Mutating an antibody Fv against a DUF664 domain-containing protein

The target is a DUF664 domain-containing protein from Bacillaceae: MNMYCQSAFHQLEVVIASLSEIIGQLTEEDMQLRPTRGKYSIGELLAHIATIPAADGYITEGASKEKMERFYETVNMKSKDEILDHLFHNFAQLKAQFEYYTEEELQEETTSWWDVRYTRYEWLVQIVAHMYHHRGQLQAMLVHSYNKDLEVLLFE

The starting Fv, numbered sequentially along each chain, is: VH: DVQLVESGGGLVQPGGSRKLSCSASGFTFSEDEMHWVRQAPEKGLEWVAYISNTGLLTYYADTVKGRFTISRDDPKNTLFLQMTSLRSEDTAMYYCVRGGFDDDGTRVMFWGQGTTLTVSS VL: DIVMTQATSSVPVTPGESVSISCRSSKSLIAIVGQSFLYWFLQRPGQSPQLLIYRASNRGSGVPDRFSGSGSGTAFTLTISRLEAEDVGVYYCMQSYSVPYTFGAGTKLELK

Structure prediction before any mutation:
């Protein structure tokens, strides 16, 4: 794996390790908390986050809308332990996917089903941004809606 | 030459504690994920623990969760397995395993020689 | 946990023959890019295991081309063409698709 991908995966490990610590400090009751009617609960957001490395791995390969719809139909995470297991597994599979790309393949563009075209490397950069976006969302929900300032290091 | 040298085994009583070490050389230790794998006498292989190259992610077999801790000291090129609440079924040869890539990008799963832990009263 | 099954525990062999060893998984091991997270190791008598095959069909560094892996998904085969005396030992398959990583029980090759 080239050094640019290694750095991106290092930042993914930072977000995953901090999310794992956050999840470890939450109760199963906390997972049901919903700050805004009609929007994610804490548990629903966490399940979404755990799905990202798999979903965006498929997007990196140009998955169709129909493929993504079928993938999302298989997603079913209810407990903290299920979320943690999927987060690790989906990350590990994404890392293995990028270990297999040659330098030429990383520079090839793939097109999402909504017509965004990026190199495979830029998809990886977007996956990092996507994970951090939702960690920020989660932290804001916990701190500002529920006064849960979990003393978790969000960065190294 | 790649080398992995495990140490710290020996005889321990049930309920006891032990820390295994693995000294690594011949590769860039900080770039590779590492594992512990064990083999009970006359038995097959059992994966025990994983640690990522950054040290940020760890995973454990259910049989050792809560009792064993994997860690790494990259400046010293050393992998550790801290074991507590030891049981007779933890008796095994413990292998340190490098899970990385060589210079040409080929997958590497290199095993040390092992260190024997015996848990017996 | 994903169960890895090696149905045959021991195979008597003669140098020069071709031998196949089977491994089955309880769940598909296919990654997003279509490769299977399946490894083969050889443990020679008195030695630690060594990597033979990674991702079902790729030879590890320095592994002779008489070793080949095949299969995908849930069924895998290691084939040794023109077996040599030094190829005796216990052959393990392992999955790295999900934690805990799990091994088959092993298939021992022994000289007749």
């Amino acid at each position: 794996m080239n050094m640019y991908c290694q750095s991106a995966f290092h930042q993914l490990e930072v977000v995953i390790a901090s999310l794992s610590e956050i999840i470890g400090q939450l109760t199963e009751e906390d997972m049901q908390l919903r700050p805004t009617r009609g929007k994610y609960s804490i548990g629903e957001l966490l399940a979404h986050i755990a799905t990202i490395p798999a979903a965006d791995g498929y997007i990196t390969e140009g998955a169709s809308k129909e493929k993504m719809e079928r993938f999302y139909e298989t997603v079913n995470m209810k407990s903290k332990d299920e979320i943690l297991d999927h987060l690790f597994h989906n990350f590990a599979q994404l890392k293995a996917q990028f270990e297999y790309y040659t330098e030429e393949e990383l520079q090839e563009e793939t097109t999402s089903w909504w017509d965004v075209r990026y190199t495979r490397y830029e998809w990886l950069v977007q996956i990092v941004a996507h994970m951090y976006h939702h960690r920020g969302q989660l932290q804001a929900m916990l701190v500002h809606s529920y006064n849960k300032d979990l003393e978790v290091l969000l960065f190294e | 030459d790649v080398q992995l040298v495990e140490s710290g085994g020996g005889l321990v009583q049930p309920g006891g504690s032990r820390k295994l070490s693995c000294s690594a050389s011949g590769f860039t230790f900080s770039e590779d994920e590492m594992h512990w794998v064990r083999q009970a006498p006359e038995k097959g292989l059992e994966w025990v623990a994983y640690i990522s190259n950054t040290g940020l992610l760890t995973y454990y077999a259910d049989t050792v969760k809560g009792r064993f801790t994997i860690s790494r000291d990259d400046p010293k090129n050393t992998l550790f397995l801290q074991m507590t609440s030891l049981r007779s079924e933890d008796t095994a040869m413990y292998y340190c395993v490098r899970g990385g890539f060589d210079d040409d990008g080929t997958r590497v799963m290199f095993w040390g020689q092992g260190t024997t832990l015996t848990v017996s009263s | 946990d994903i169960v890895m099954t090696q149905a045959t525990s021991s195979v008597p062999v003669t140098p020069g023959e071709s031998v196949s060893i089977s491994c089955r998984s309880s769940k598909s091991l296919i990654a997003i890019v279509g490769q299977s997270f399946l490894y083969w190791f050889l443990q020679r008598p008195g030695q630690s295991p060594q990597l033979l095959i990674y991702r079902a069909s790729n030879r590890g560094s320095g592994v002779p081309d008489r070793f080949s892996g095949s299969g995908s998904g849930t069924a895998f085969t290691l084939t040794i063409s023109r077996l040599e005396a030094e190829d005796v030992g216990v052959y393990y398959c392992m999955q790295s698709y999900s934690v805990p990583y799990t091994f088959g029980a092993g298939t021992k090759l022994e000289l007749k």

All structures here are computed, so every effect on binding is a prediction rather than a measurement.

Heavy-chain Tyr50 rests against target Phe88, so what does Tyr50Ile do in the first trial? It is predicted to bind about as well as the parent, meaning the best design so far, and is not kept. Isoleucine only grazes Phe88, suggesting that this contact contributes little.

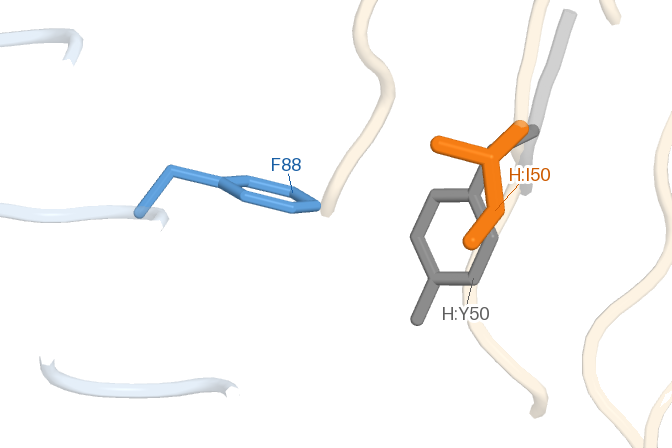
Heavy-chain Tyr50Ile near target Phe88, with the old side chain gray, the new one orange and target residues blue. Only one of the repeated predictions is pictured each time, with dashes for its possible hydrogen bonds; the text follows the consensus of the predictions, so the two can differ.

What about light-chain Ser98His, where serine scarcely reaches target His89? The prediction is roughly a tie, and the parent stays. Histidine lies more fully against His89, to no evident benefit.

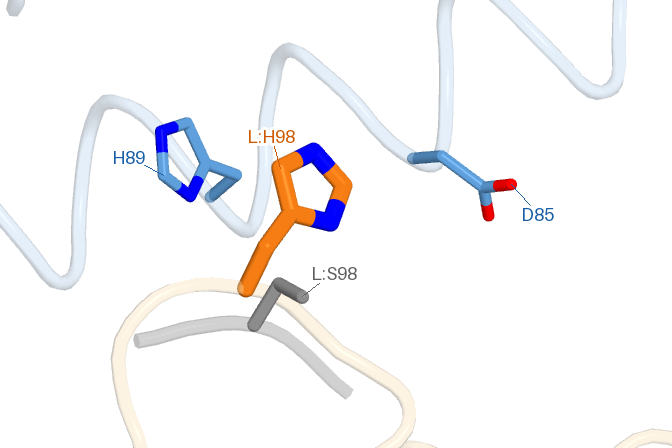
Light-chain Ser98His with target Asp85 and His89.

Heavy-chain Leu57 nestles among target Glu13, Ile16, Ala17 and Phe91. How does Leu57Phe fare? It is predicted to bind far worse and is dropped. No reliable binding pose emerges; perhaps this largely nonpolar patch fits leucine but not a rigid ring.

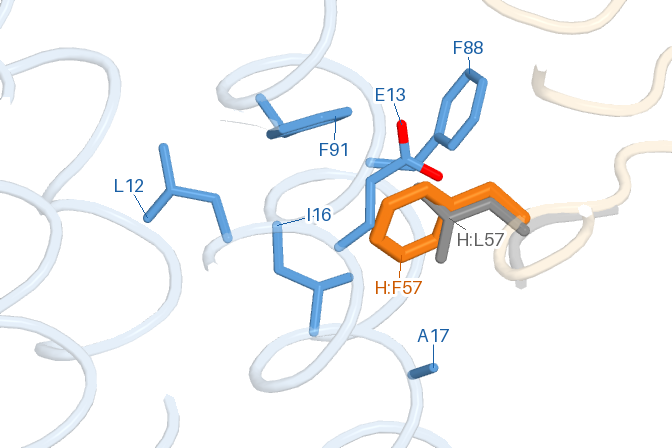
Heavy-chain Leu57Phe, laid onto the parent's pose, with target Glu13, Ile16, Ala17 and Phe91.

Heavy-chain Ser52 hydrogen-bonds to target Glu13, while heavy-chain Tyr59 leans on target Phe88. What follows from Ser52Gly with Tyr59Asp? The pair comes out far behind in the prediction and is discarded. The Fv cannot be placed with confidence. Losing the serine hydroxyl or putting a charge beside Phe88 could each be responsible.

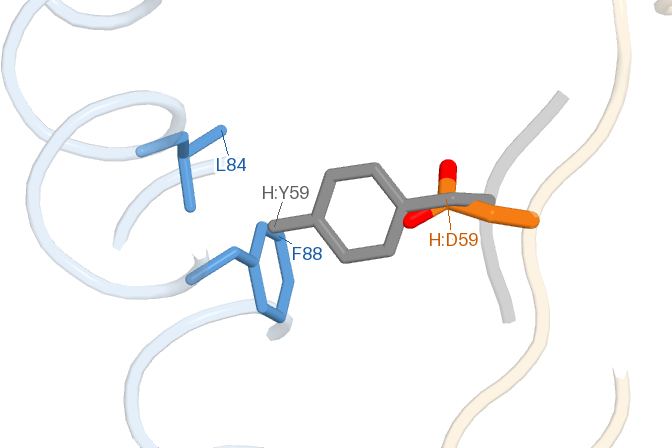
Heavy-chain Tyr59Asp with target Leu84 and Phe88.

Light-chain Val99 also touches target Phe88. What does Val99Ala do? This variant is predicted to bind better and becomes the parent. Alanine still meets Phe88, so a smaller side chain may let the loop settle more comfortably against the ring.

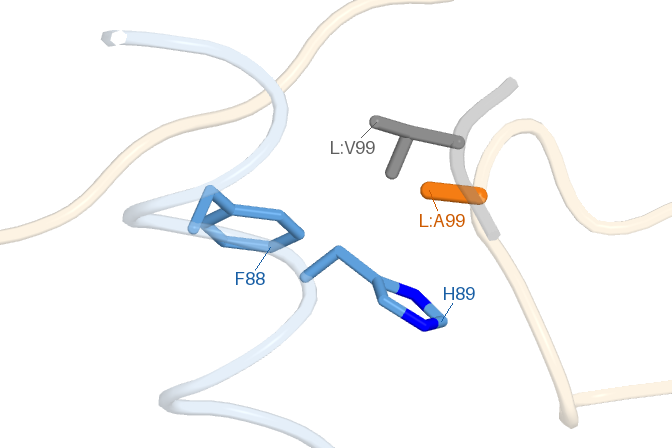
Light-chain Val99Ala with target Phe88 and His89.

How does heavy-chain Thr54Leu fare, given that threonine contacts target His10 and Glu13 and hydrogen-bonds to the latter? It is inferior by the score, so threonine stays. The Fv takes a different pose, with leucine against target Tyr58, Lys67 and Phe71 and a backbone hydrogen bond to Lys67. The lost hydroxyl probably helps hold the original arrangement.

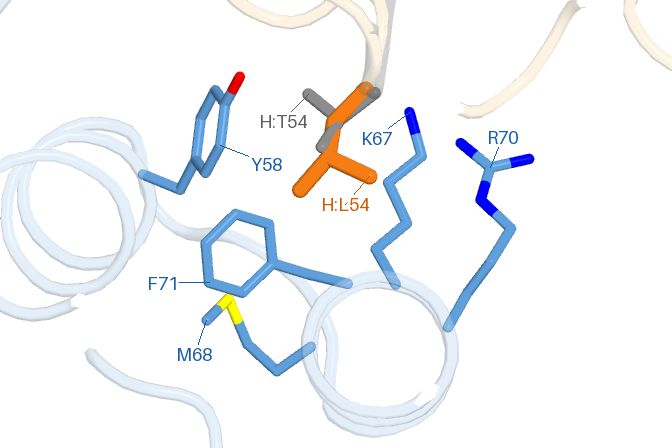
Heavy-chain Thr54Leu, with the parent laid onto the new pose, near target Tyr58, Lys67 and Phe71.

Heavy-chain Tyr59 meets target Phe88, and light-chain Phe37 covers target Gln93 and Ala96. What if Tyr59His and Phe37Trp come together? Predicted binding hardly changes, and neither is kept. Histidine retains Phe88, while tryptophan retains only Ala96. Other rings seem tolerable, though opposing effects could cancel.

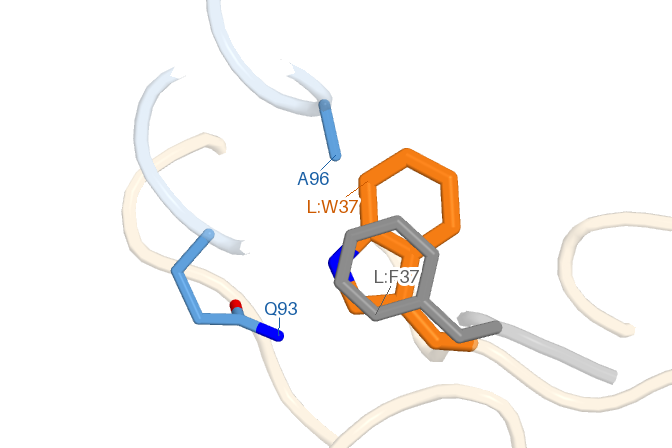
Light-chain Phe37Trp with target Gln93 and Ala96.

Light-chain Tyr97 lies against target His89 and Gln93, with a backbone hydrogen bond to Gln93. What is the effect of Tyr97Val? The variant is predicted to bind more weakly and is set aside. Valine makes backbone hydrogen bonds to both residues but loses the packing. Heavy-chain Tyr59 gains contact with target Asp85, light-chain Ser96 gains a backbone hydrogen bond to Gln93, and light-chain Val33 loses target Glu61. The new bonds apparently cannot replace the ring's broad surface.

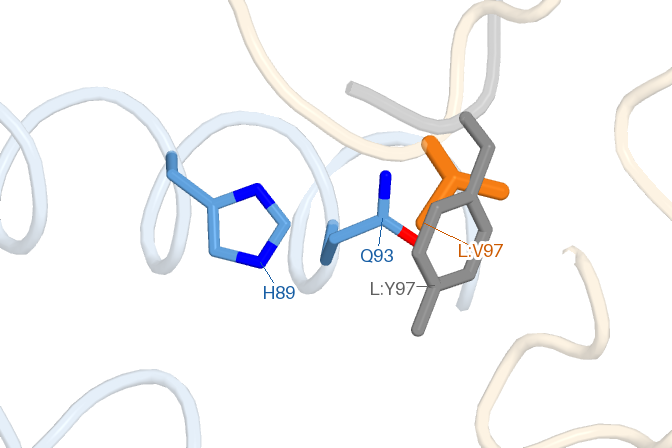
Light-chain Tyr97Val with target His89 and Gln93.

On the light chain, Val33 touches target Glu61 and Tyr101, and Phe37 touches target Gln93 and Ala96. What comes of Val33Pro with Phe37Leu? By the model, this Fv is far less likely to bind, and the parent stands. Its pose is uncertain. Proline may distort the loop, but the trial does not separate the mutations.

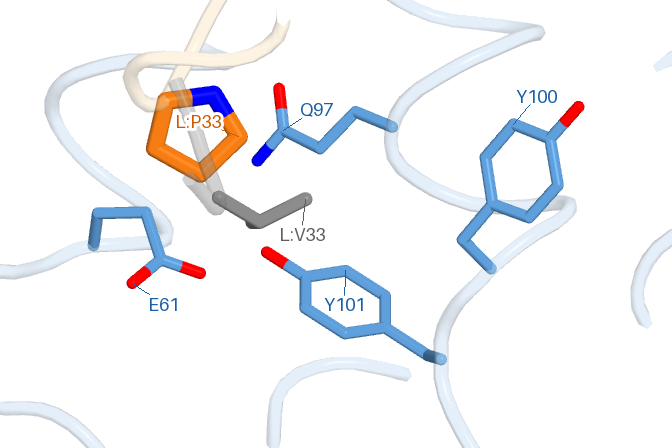
Light-chain Val33Pro with target Glu61, Gln97, Tyr100 and Tyr101.

Light-chain Ile30 has no consistent target contact, and light-chain Ser98 just brushes target His89. How do Ile30Val and Ser98His fare together? They come out ahead in the prediction, and both enter the parent. Histidine now contacts and hydrogen-bonds to target Asp85 and His89, while heavy-chain Arg107 gains a salt bridge to target Glu99. These polar links plausibly help. Yet Ser98His alone made little difference earlier, so the gain may depend on light-chain Val30, the inherited Ala99, or both.

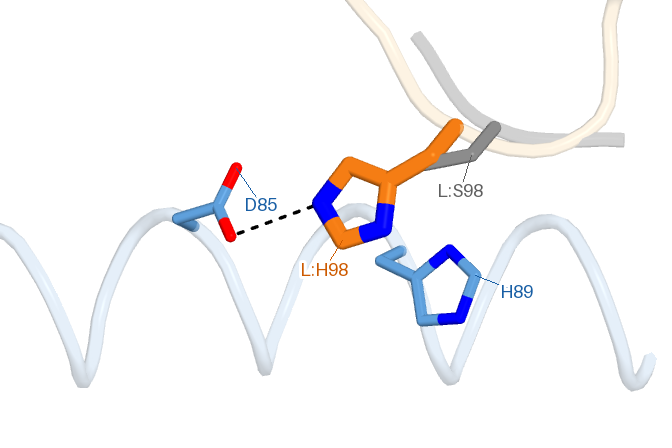
Light-chain Ser98His beside target Asp85 and His89.

What does heavy-chain Leu57Tyr do at leucine's seat among target Glu13, Ile16, Ala17 and Phe91? It is far inferior by the score and is dropped. The pose shifts: tyrosine contacts target Ile16, Phe88 and Phe91 and hydrogen-bonds to the Phe88 backbone, while light-chain His98 loses its bonds to target Asp85 and His89. Making room for the ring seems to disturb the wider interface.

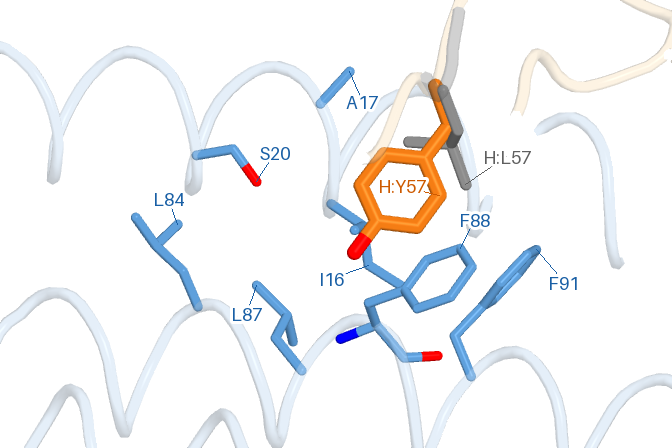
Heavy-chain Leu57Tyr with target Ile16, Ala17, Phe88 and Phe91.

Light-chain Tyr97 now meets target His89 and Gln93 through both packing and backbone hydrogen bonds. What happens with Tyr97Phe? The variant is about level in the prediction, so tyrosine stays. Phenylalanine preserves the packing and the bond to Gln93, suggesting that the ring matters more than its hydroxyl.

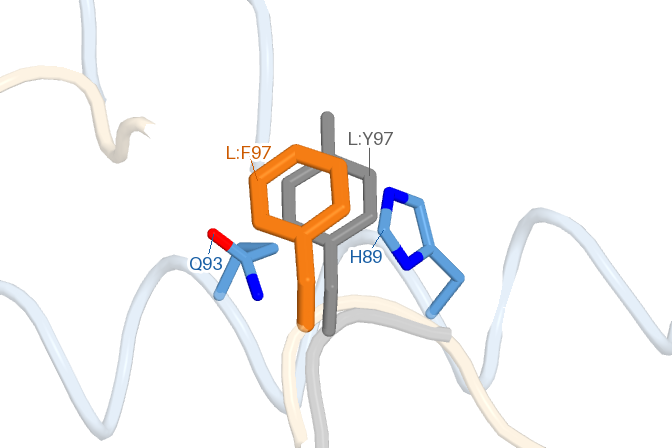
Light-chain Tyr97Phe with target His89 and Gln93.

With light-chain Ala99 against target Phe88, how does Ala99Ile compare? It is predicted to bind worse, and alanine remains. Isoleucine still touches Phe88, but like the original valine it may be too bulky for the best fit.

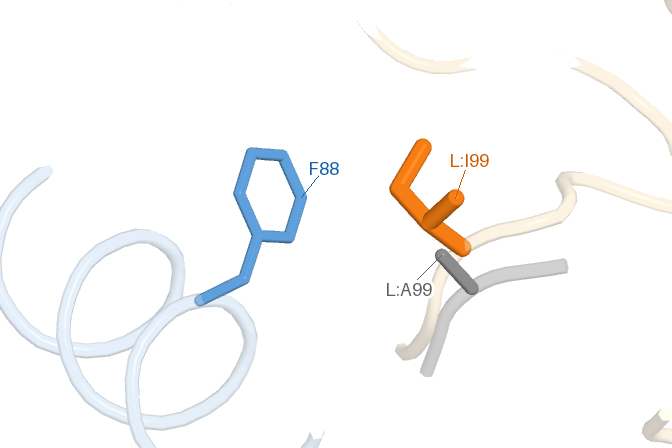
Light-chain Ala99Ile with target Phe88.

Light-chain Ala31 only skims target Gln93. What does Ala31Gly change? The variant is predicted to bind more tightly and becomes the parent. Glycine's contact with Gln93 is just as marginal, so the contacts do not explain the gain; added backbone freedom is one possibility.

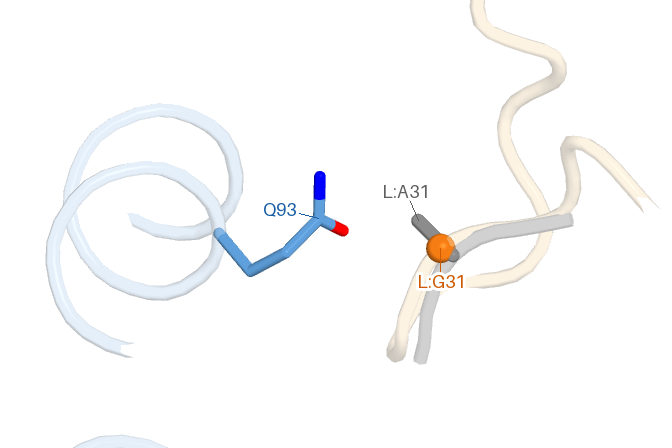
Light-chain Ala31Gly with target Gln93.

Heavy-chain Asn53 hydrogen-bonds to target Lys95, and heavy-chain Leu57 still contacts target Glu13, Ile16, Ala17 and Phe91. What about Asn53Tyr with Leu57Lys? The prediction puts the pair far behind, and neither is kept. No dependable pose results. Burying a charge in the nonpolar patch, losing the bond to Lys95, or both could account for this.

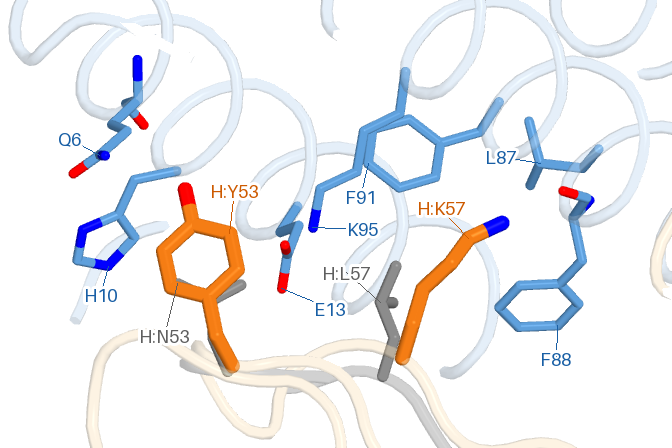
Heavy-chain Asn53Tyr and Leu57Lys, laid onto the parent's pose, with target Glu13, Phe88, Phe91 and Lys95.

Heavy-chain Phe101 lies alongside target Glu99. How does Phe101Arg fare? By the score it is about equal to the parent, which stays. Arginine forms a salt bridge with Glu99, but the cost of shedding water and losing the ring's contact may offset the attraction.

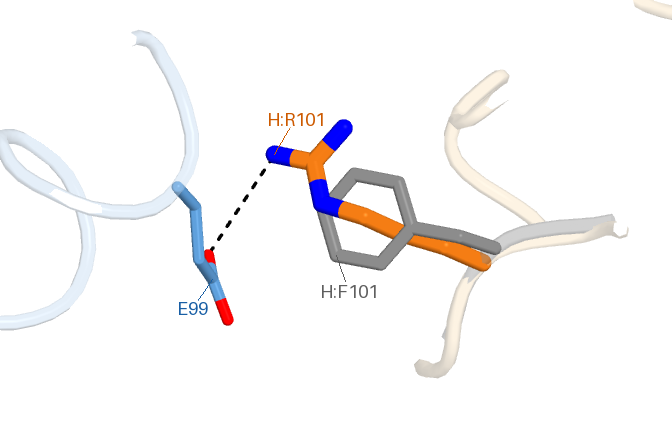
Heavy-chain Phe101Arg with target Glu99.

What happens when light-chain Phe37, resting on target Gln93 and Ala96, undergoes Phe37Asn? The model finds the variant about as likely to bind, and the parent is retained. Asparagine hardly reaches either residue, so this ring's packing appears dispensable. That also makes proline the likelier culprit in the earlier pairing of Val33Pro with Phe37Leu.

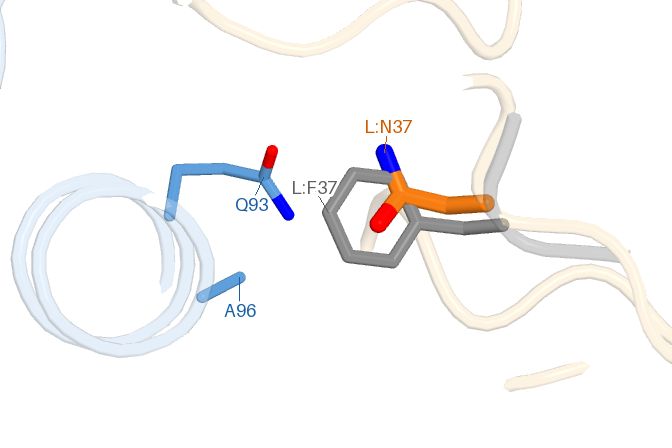
Light-chain Phe37Asn with target Gln93 and Ala96.

The best design carries light-chain Ile30Val, Ala31Gly, Ser98His and Val99Ala. It has a confidently modeled interface and is predicted to bind far better than the starting Fv.

Its sequence is: VH: DVQLVESGGGLVQPGGSRKLSCSASGFTFSEDEMHWVRQAPEKGLEWVAYISNTGLLTYYADTVKGRFTISRDDPKNTLFLQMTSLRSEDTAMYYCVRGGFDDDGTRVMFWGQGTTLTVSS VL: DIVMTQATSSVPVTPGESVSISCRSSKSLVGIVGQSFLYWFLQRPGQSPQLLIYRASNRGSGVPDRFSGSGSGTAFTLTISRLEAEDVGVYYCMQSYHAPYTFGAGTKLELK

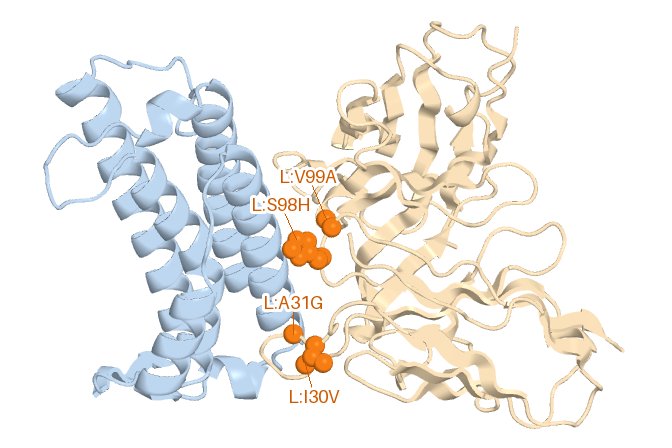
The final complex, with the target pale blue, the Fv pale orange and side chains that differ from the start as orange spheres.

On the heavy chain, the predictions favor leucine at 57, against target Ile16, Ala17 and Phe91. Around it they favor small polar side chains: Ser52 and Thr54 bonding to target Glu13, and Asn53 to target Lys95, though of these only Thr54 is tested alone.

On the light chain, they favor an aromatic ring at 97 against target His89 and Gln93, and a small alanine at 99 near target Phe88. Histidine at 98, bonding to target Asp85 and His89, is favored in the company of light-chain Val30 and Ala99. Glycine at 31 helps despite minimal contact. Heavy-chain positions 50 and 101 and light-chain position 37 appear more forgiving.

The changes to avoid, by the predictions, are aromatic rings at heavy-chain 57, leucine at heavy-chain 54, valine at light-chain 97 and branched side chains at light-chain 99. Lysine at heavy-chain 57, aspartate at heavy-chain 59 and proline at light-chain 33 are also suspect, although each is seen only alongside another mutation.